Student: How can a nanobody grip a surface that mixes exposed hydrophobic side chains with charged groups and bare loop backbone? The target is a phosphopantetheine-binding protein from Burkholderia pseudomallei.

Target sequence: WRGGARARTLRRIEGGAQPRGQAARTALQRELADLWERLLQVGQIGVTDDFFVLGGQSLKAIEMVAEVGRRYGVKIQLRQFYENPTIRYLETLLTERA

Starting nanobody: DVQLVESGGGLVQAGGSLRLSCAASGFTFSSYYMYWGRQAPGKGREWVSGINPRGNSTAYASSVKGRFTISRDNAKNTLYLQMNNLKPEDTALYYCVKGPPKDFGDGDIYDNDFYWGQGTQVTVSS

Predicted complex (target, then binder):
């Protein structure tokens, strides 16, 4: 902790990212987008949008990975997600391991 | 030691523009997600914009989308926020925020608390 206040308060992120990414086209992509919209409080999430650019915190990433593991029965390491934190990549991890 | 030094705030009339800068030191700037946050009087802290380590992915709060532009210069360890068409509701203390690293490989994967600078005041008069 240095040079400023450490922020631990929950933050609300209004609005969505600019849609550079593609809209969800599969049921799995839609389910993942719905999960992210709830966790991040951001609408119109594209499948190539970066979780952390959307204001995701590491705690929310931990929650997201745990929920995905519970829902789909695939253990996803946080490190894997952090390397490419998009719905598109998450979908490939889920479909390749299924 | 991490340092984030914001500058560029001031008093401006509605419709005007300001450019905020944040000089970063004490960490490998190019490896971290960065953000601008703000706190209006009597309100909680609000996300304004975020940018990935490379600078090629950005996001904005709906209240500023189309008016504000986040950017970074990794060679100069500097984060920017270009604010155009300012409104009285943009009046706030604006913070540079260091976020999580791109890479978990150095053993500090839970050093993910956001680090907020001291802020620079932006006041927009009608």
């Amino acid at each position: 902790w240095r040079g400023g206040a450490r922020a631990r308060t929950l933050r609300r992120i209004e609005g969505g990212a600019q849609p550079r990414g593609q809209a969800a086209r599969t049921a799995l992509q839609r389910e993942l987008a719905d999960l992210w919209e709830r966790l991040l409080q951001v609408g119109q999430i594209g499948v190539t949008d970066d979780f952390f650019v959307l204001g995701g915190q590491s705690l929310k990433a931990i929650e997201m990975v745990a929920e995905v593991g519970r829902r789909y029965g695939v253990k996803i390491q946080l490190r894997q997600f952090y390397e490419n934190p998009t719905i598109r990549y998450l979908e490939t991890l889920l479909t390749e391991r299924a | 030691d991490v340092q984030l030094v914001e500058s560029g705030g001031g008093l401006v009339q509605a419709g005007g523009s300001l450019r905020l800068s944040c000089a970063a030191s004490g960490f490998t700037f190019s490896s971290y997600y960065m953000y601008w946050g703000r706190q209006a009087p009597g309100k909680g802290r609000e996300w304004v914009s975020g940018i990935n380590p490379r600078g090629n992915s950005t996001a904005y709060a709906s209240s500023v989308k189309g008016r504000f532009t986040i950017s970074r210069d990794n060679a100069k360890n500097t984060l920017y926020l270009q604010m155009n068409n300012l409104k009285p509701e943009d009046t706030a203390l604006y913070y540079c925020v260091k976020g999580p690293p791109k890479d978990f490989g150095d053993g500090d994967i839970y050093d993910n608390d956001f680090y907020w600078g001291q802020g620079t005041q932006v006041t927009v008069s009608s």

Tutor: It has to cover the greasy parts while finding partners for the polar groups it buries. All structures and outcomes here are computed, not measured. Numbering is sequential along each chain, with no antibody scheme.

Student: What does D113S in the binder's CDR3 do?

Tutor: Predicted binding is about the same. The aspartate grazes target R8, while the serine grazes A5 in a shifted pose. The charge seems dispensable here, and the starting design remains the current lead.

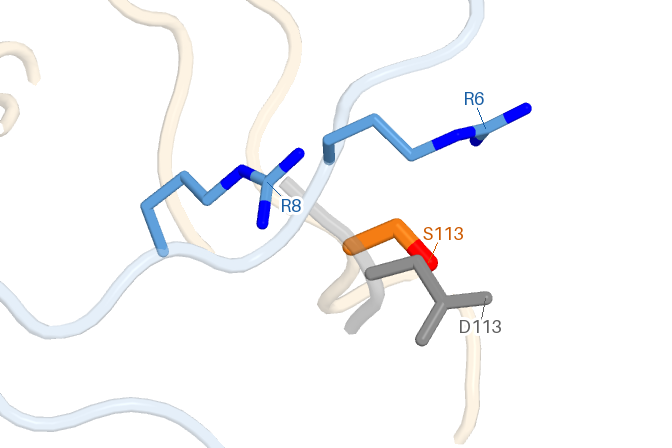
Binder swap D113S near target R6 and R8, with the old side chain gray, the new one orange and target residues blue. Dashes in these pictures mark polar contacts in a single prediction; only those that persist from model to model count as bonds in the text.

Student: And G50A in CDR2, with P101M/F104I in CDR3?

Tutor: That design is far less likely to bind, by the model. Binder F104 originally rests against target L78 and Y82, while G50 and P101 brush V53 and Y82, respectively. No reliable pose emerges, so the three swaps cannot be separated.

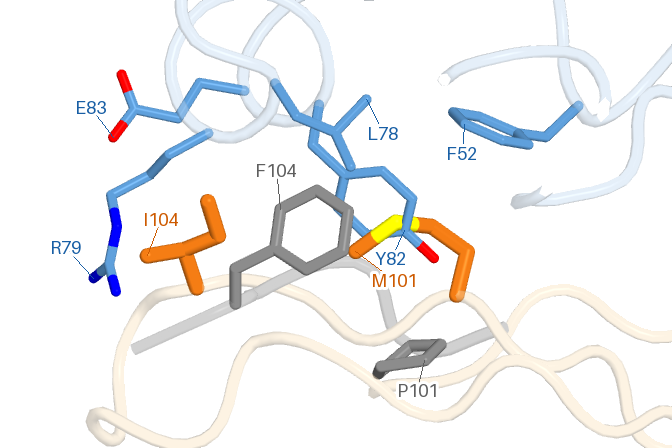
F104I and P101M laid onto the earlier pose, near target F52, L78, R79 and Y82.

Student: What about F104Y/N112D, both in CDR3?

Tutor: The modelled interface improves, making this the current lead. The pose shifts, and Y104 keeps target Y82 but leaves L78. Binder N112 hydrogen-bonds to target S58; D112 retains that bond and adds others to the backbone of S58 and L59, plus one from its own backbone to Q57. A carboxylate suits the exposed backbone amides at a helix start, though neither swap is isolated.

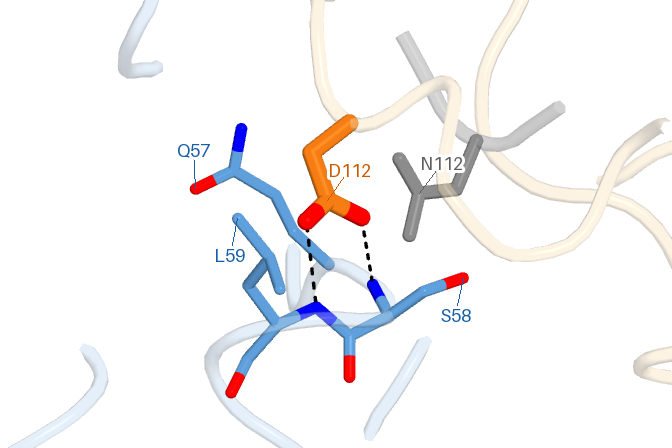
N112D beside target Q57, S58 and L59.

Student: What happens with F29L/Y33N in CDR1?

Tutor: It is predicted to diminish binding sharply, leaving no dependable pose. Binder F29 has no lasting target contact, but Y33 hydrogen-bonds to target D50 and lies against F52 and V53. Asparagine probably lacks the reach and surface for both jobs, although F29L could also disturb the loop.

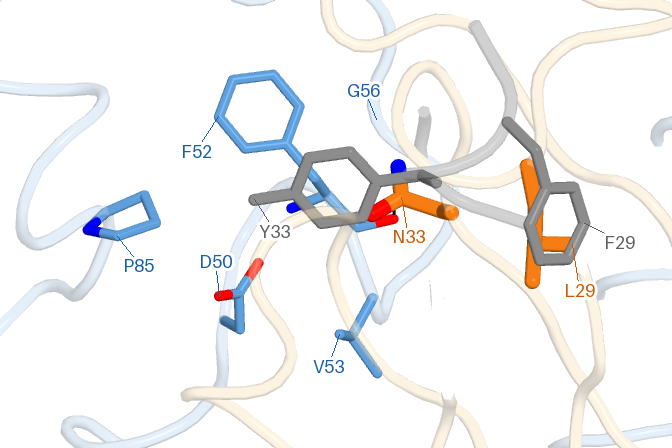
Y33N and F29L, with target D50, F52 and V53.

Student: And P100L in CDR3?

Tutor: It underperforms in silico. Leucine keeps proline's contact with target F52 and adds Q57, but the pose moves and binder D112 loses its backbone bond to Q57. Proline's rigidity may help position the loop.

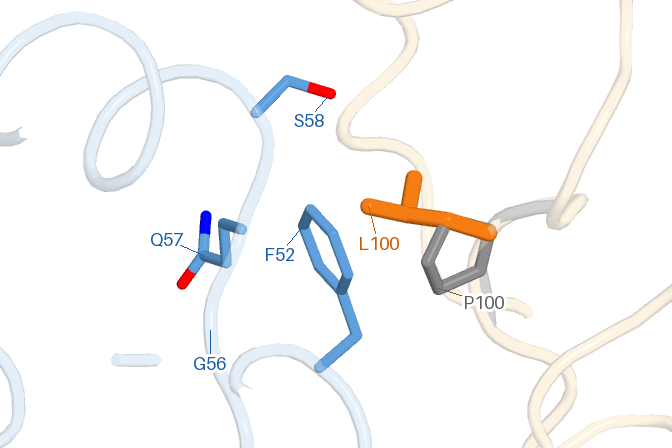
P100L near target F52, Q57 and S58, with the old binder laid onto the new pose.

Student: How does I109V in CDR3 fare?

Tutor: The prediction is essentially unchanged, so the current lead stays. Isoleucine only skims target S58 and L78, and the shorter valine makes no steady contact. Elsewhere, binder K65 picks up target P19.

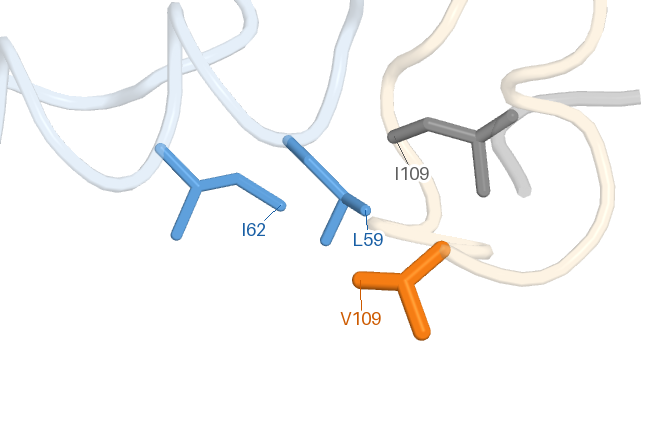
I109V near target L59 and I62, with the old binder laid onto the new pose.

Student: What of Y33F in CDR1 with T58I in CDR2?

Tutor: The modelled interface deteriorates badly, with no trustworthy pose. Phenylalanine keeps the ring but lacks the hydroxyl that bonds to target D50. Binder T58 only brushes V53, so I suspect the hydroxyl, without being able to clear T58I.

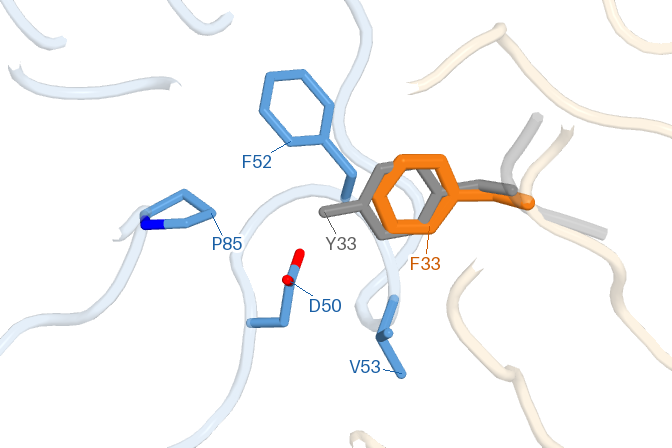
Y33F beside target D50, F52 and V53.

Student: And Y33Q with F114L in CDR3?

Tutor: The pair is expected to hurt greatly, and the model settles on no pose. Two rings go: binder Y33, and F114, which lies against target T9, L10, G55 and Q57 while bonding backbone to backbone with A7. Either loss could matter.

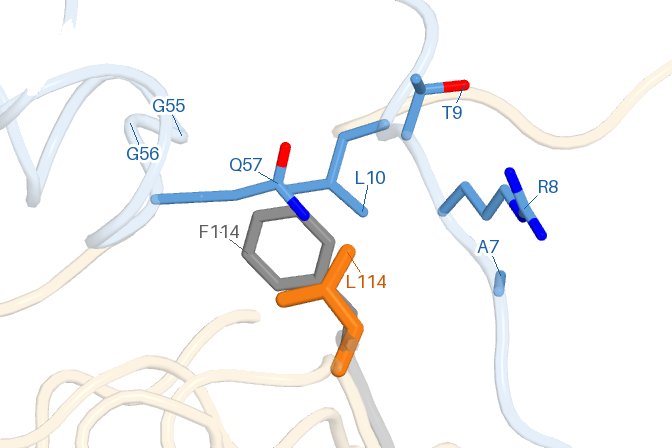
F114L laid onto the earlier pose, near target A7, T9, L10, G55 and Q57.

Student: What about Y33I with Y110E in CDR3?

Tutor: By the model, it is much less likely to bind, and its placement is uncertain. Binder Y110 has no steady target contact, so suspicion falls on isoleucine, whose side chain cannot hydrogen-bond to target D50.

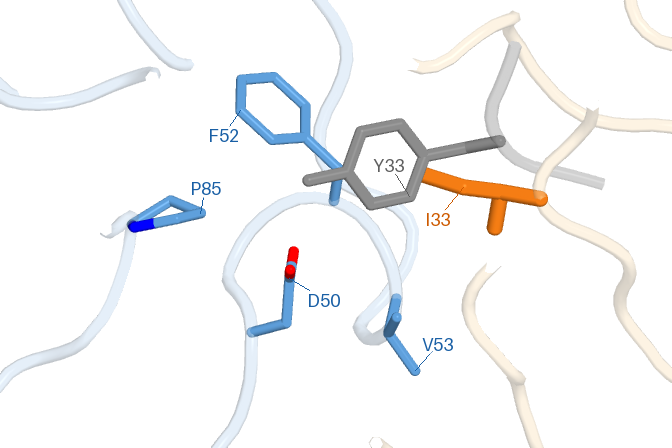
Y33I near target D50, F52 and V53.

Student: And T58W in CDR2, with P101S/I109V in CDR3?

Tutor: This design outperforms in silico and becomes the current lead. The new contacts are light: binder W58 brushes target R20 as well as V53, S101 reaches Y82, and V109 moves from S58 and L78 to L59 and I62. Framework R45 and W116 also gain contact with target W1. I109V alone was neutral earlier, but no single swap can claim the gain.

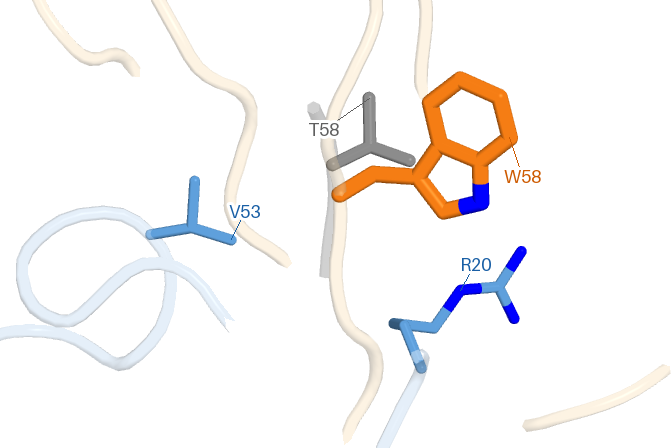
T58W near target R20 and V53.

Student: What does D108F in CDR3 do?

Tutor: It is predicted to diminish binding. Neither side chain holds a target contact. Binder Y35 loses its packing against target V53 and G55, and R45 trades W1 for A5, so the effect is probably indirect.

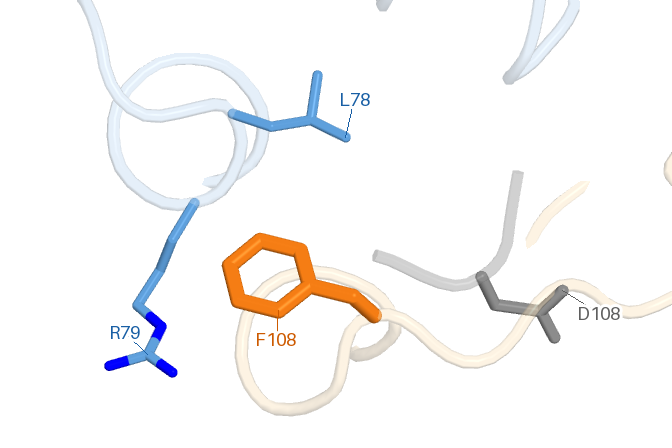
D108F with target L78 and R79.

Student: And its neighbor, G107I?

Tutor: That swap is expected to help, and it joins the current lead. Glycine makes no steady contact, whereas isoleucine nestles against target S58, L78 and Y82. It plausibly covers hydrophobic surface that glycine leaves open.

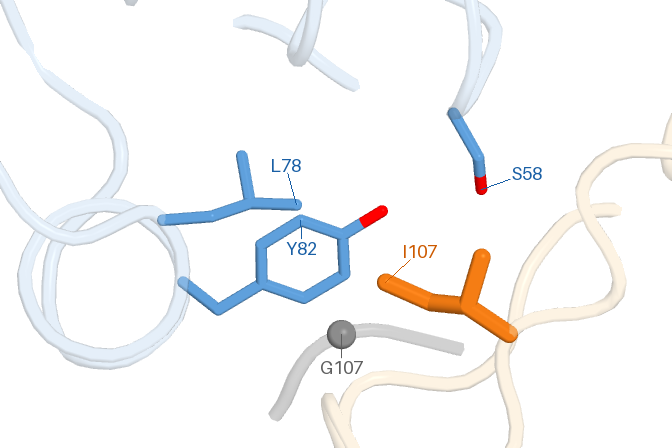
G107I against target S58, L78 and Y82, with the old binder laid onto the new pose.

Student: What about Y35G in CDR1 with N52L in CDR2?

Tutor: It underperforms severely in silico, with no credible pose. Binder Y35 hydrogen-bonds to the backbone of target F52 and covers V53 and G55, while N52 merely grazes D50 and V53. Removing the tyrosine side chain is the likelier cause, though not isolated.

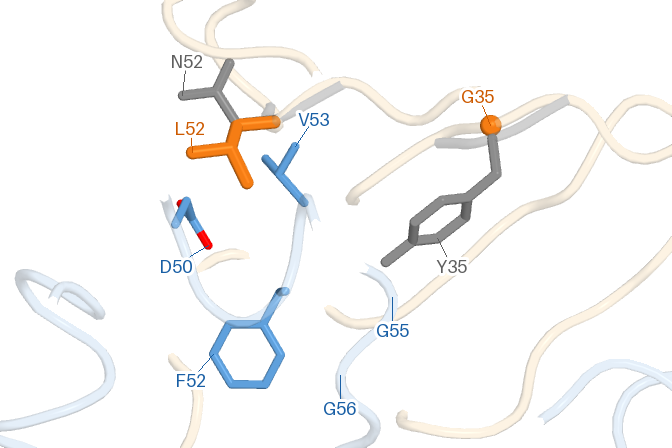
Y35G and N52L laid onto the earlier pose, near target D50, F52, V53 and G55.

Student: And G50A by itself?

Tutor: The modelled interface deteriorates markedly. Where glycine just brushes target V53, alanine presses against it and the pose shifts. There may be no room for even a methyl group, which could also explain the earlier design containing this swap.

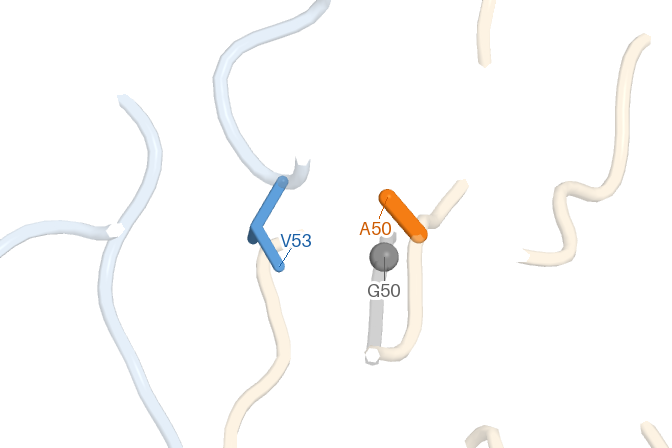
G50A beside target V53.

Student: What does Y33R do alone?

Tutor: It is expected to hurt a great deal, and no convincing pose remains. Arginine could in principle pair with target D50, but apparently cannot replace a ring that also fits against F52 and V53. This isolates the importance of binder Y33.

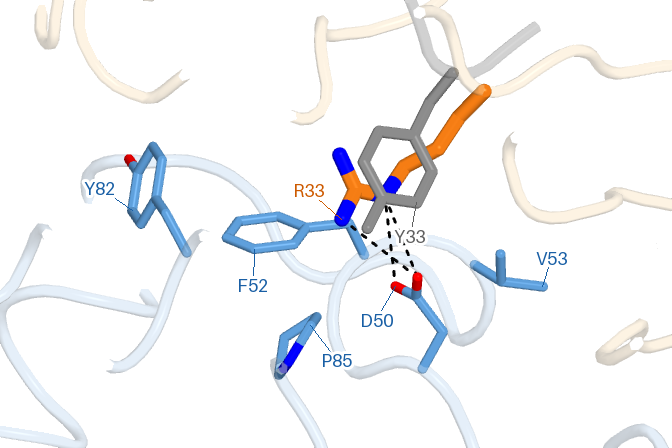
Y33R near target D50, F52 and V53.

Student: How about S57D in CDR2, with S101D/Y104R in CDR3?

Tutor: Binding becomes far less likely, by the model. Binder Y104 by now covers target L78, R79 and Y82, whereas arginine only skims Y82, and D101 loses serine's light touch there. D57 leans on target V53, placing a negative charge where serine approached the acidic D50. The pose shifts and D112 loses its bond to Q57. Lost packing and charge repulsion may both contribute.

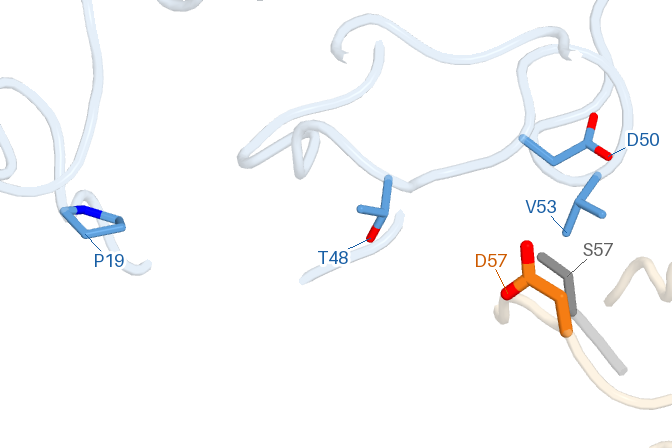
S57D near target D50 and V53.

Student: And W58T/Y104F/D112L, across CDR2 and CDR3?

Tutor: That is predicted to diminish binding greatly. Binder W58, now lying against target A17 and P19, gives way to a threonine that only grazes V53. L112 loses the backbone bond to Q57 as the pose shifts, though V109 settles against I62. F104 keeps tyrosine's contacts, which points toward the other two swaps.

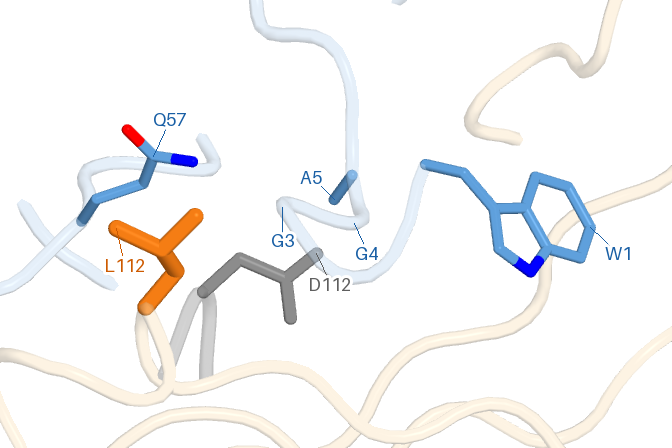
D112L with target W1, A5 and Q57.

Student: Which design is best overall?

Tutor: The one carrying T58W/P101S/F104Y/G107I/I109V/N112D. It far outperforms the start in silico, though its predicted interface is only moderately confident.

Final sequence: DVQLVESGGGLVQAGGSLRLSCAASGFTFSSYYMYWGRQAPGKGREWVSGINPRGNSWAYASSVKGRFTISRDNAKNTLYLQMNNLKPEDTALYYCVKGPSKDYGDIDVYDDDFYWGQGTQVTVSS

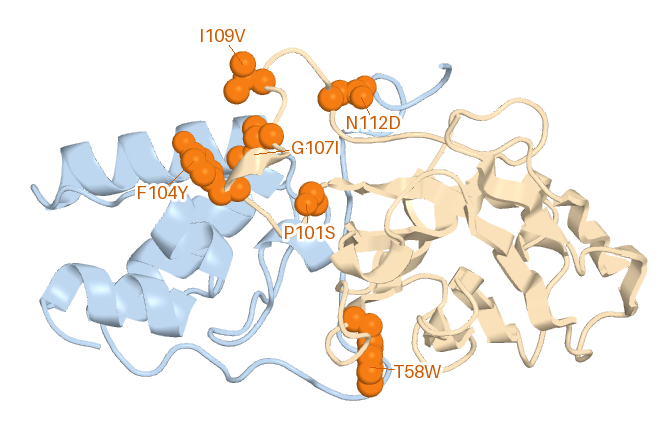
The final complex, with the target pale blue, the binder pale orange and side chains that differ from the start as orange spheres.

Student: So what does this target want from a binder?

Tutor: The predictions favor tyrosines at binder 33 and 35, combining hydrogen bonds with packing around target D50, F52 and V53, alongside glycine at 50 and proline at 100. Over target L78 and Y82, they favor an aromatic ring at 104 and a hydrophobic side chain such as isoleucine at 107.

Less firmly, they favor tryptophan at 58 against target A17 and P19, and aspartate at 112 by Q57. In the final model, binder D113 supplies the hydrogen bonds to target S58, F114 and W116 meet W1, and framework K65 forms a salt bridge with E14.

The predictions argue against replacing binder Y33, enlarging G50, putting phenylalanine at 108 and, tentatively, bringing charge to 57 or 104.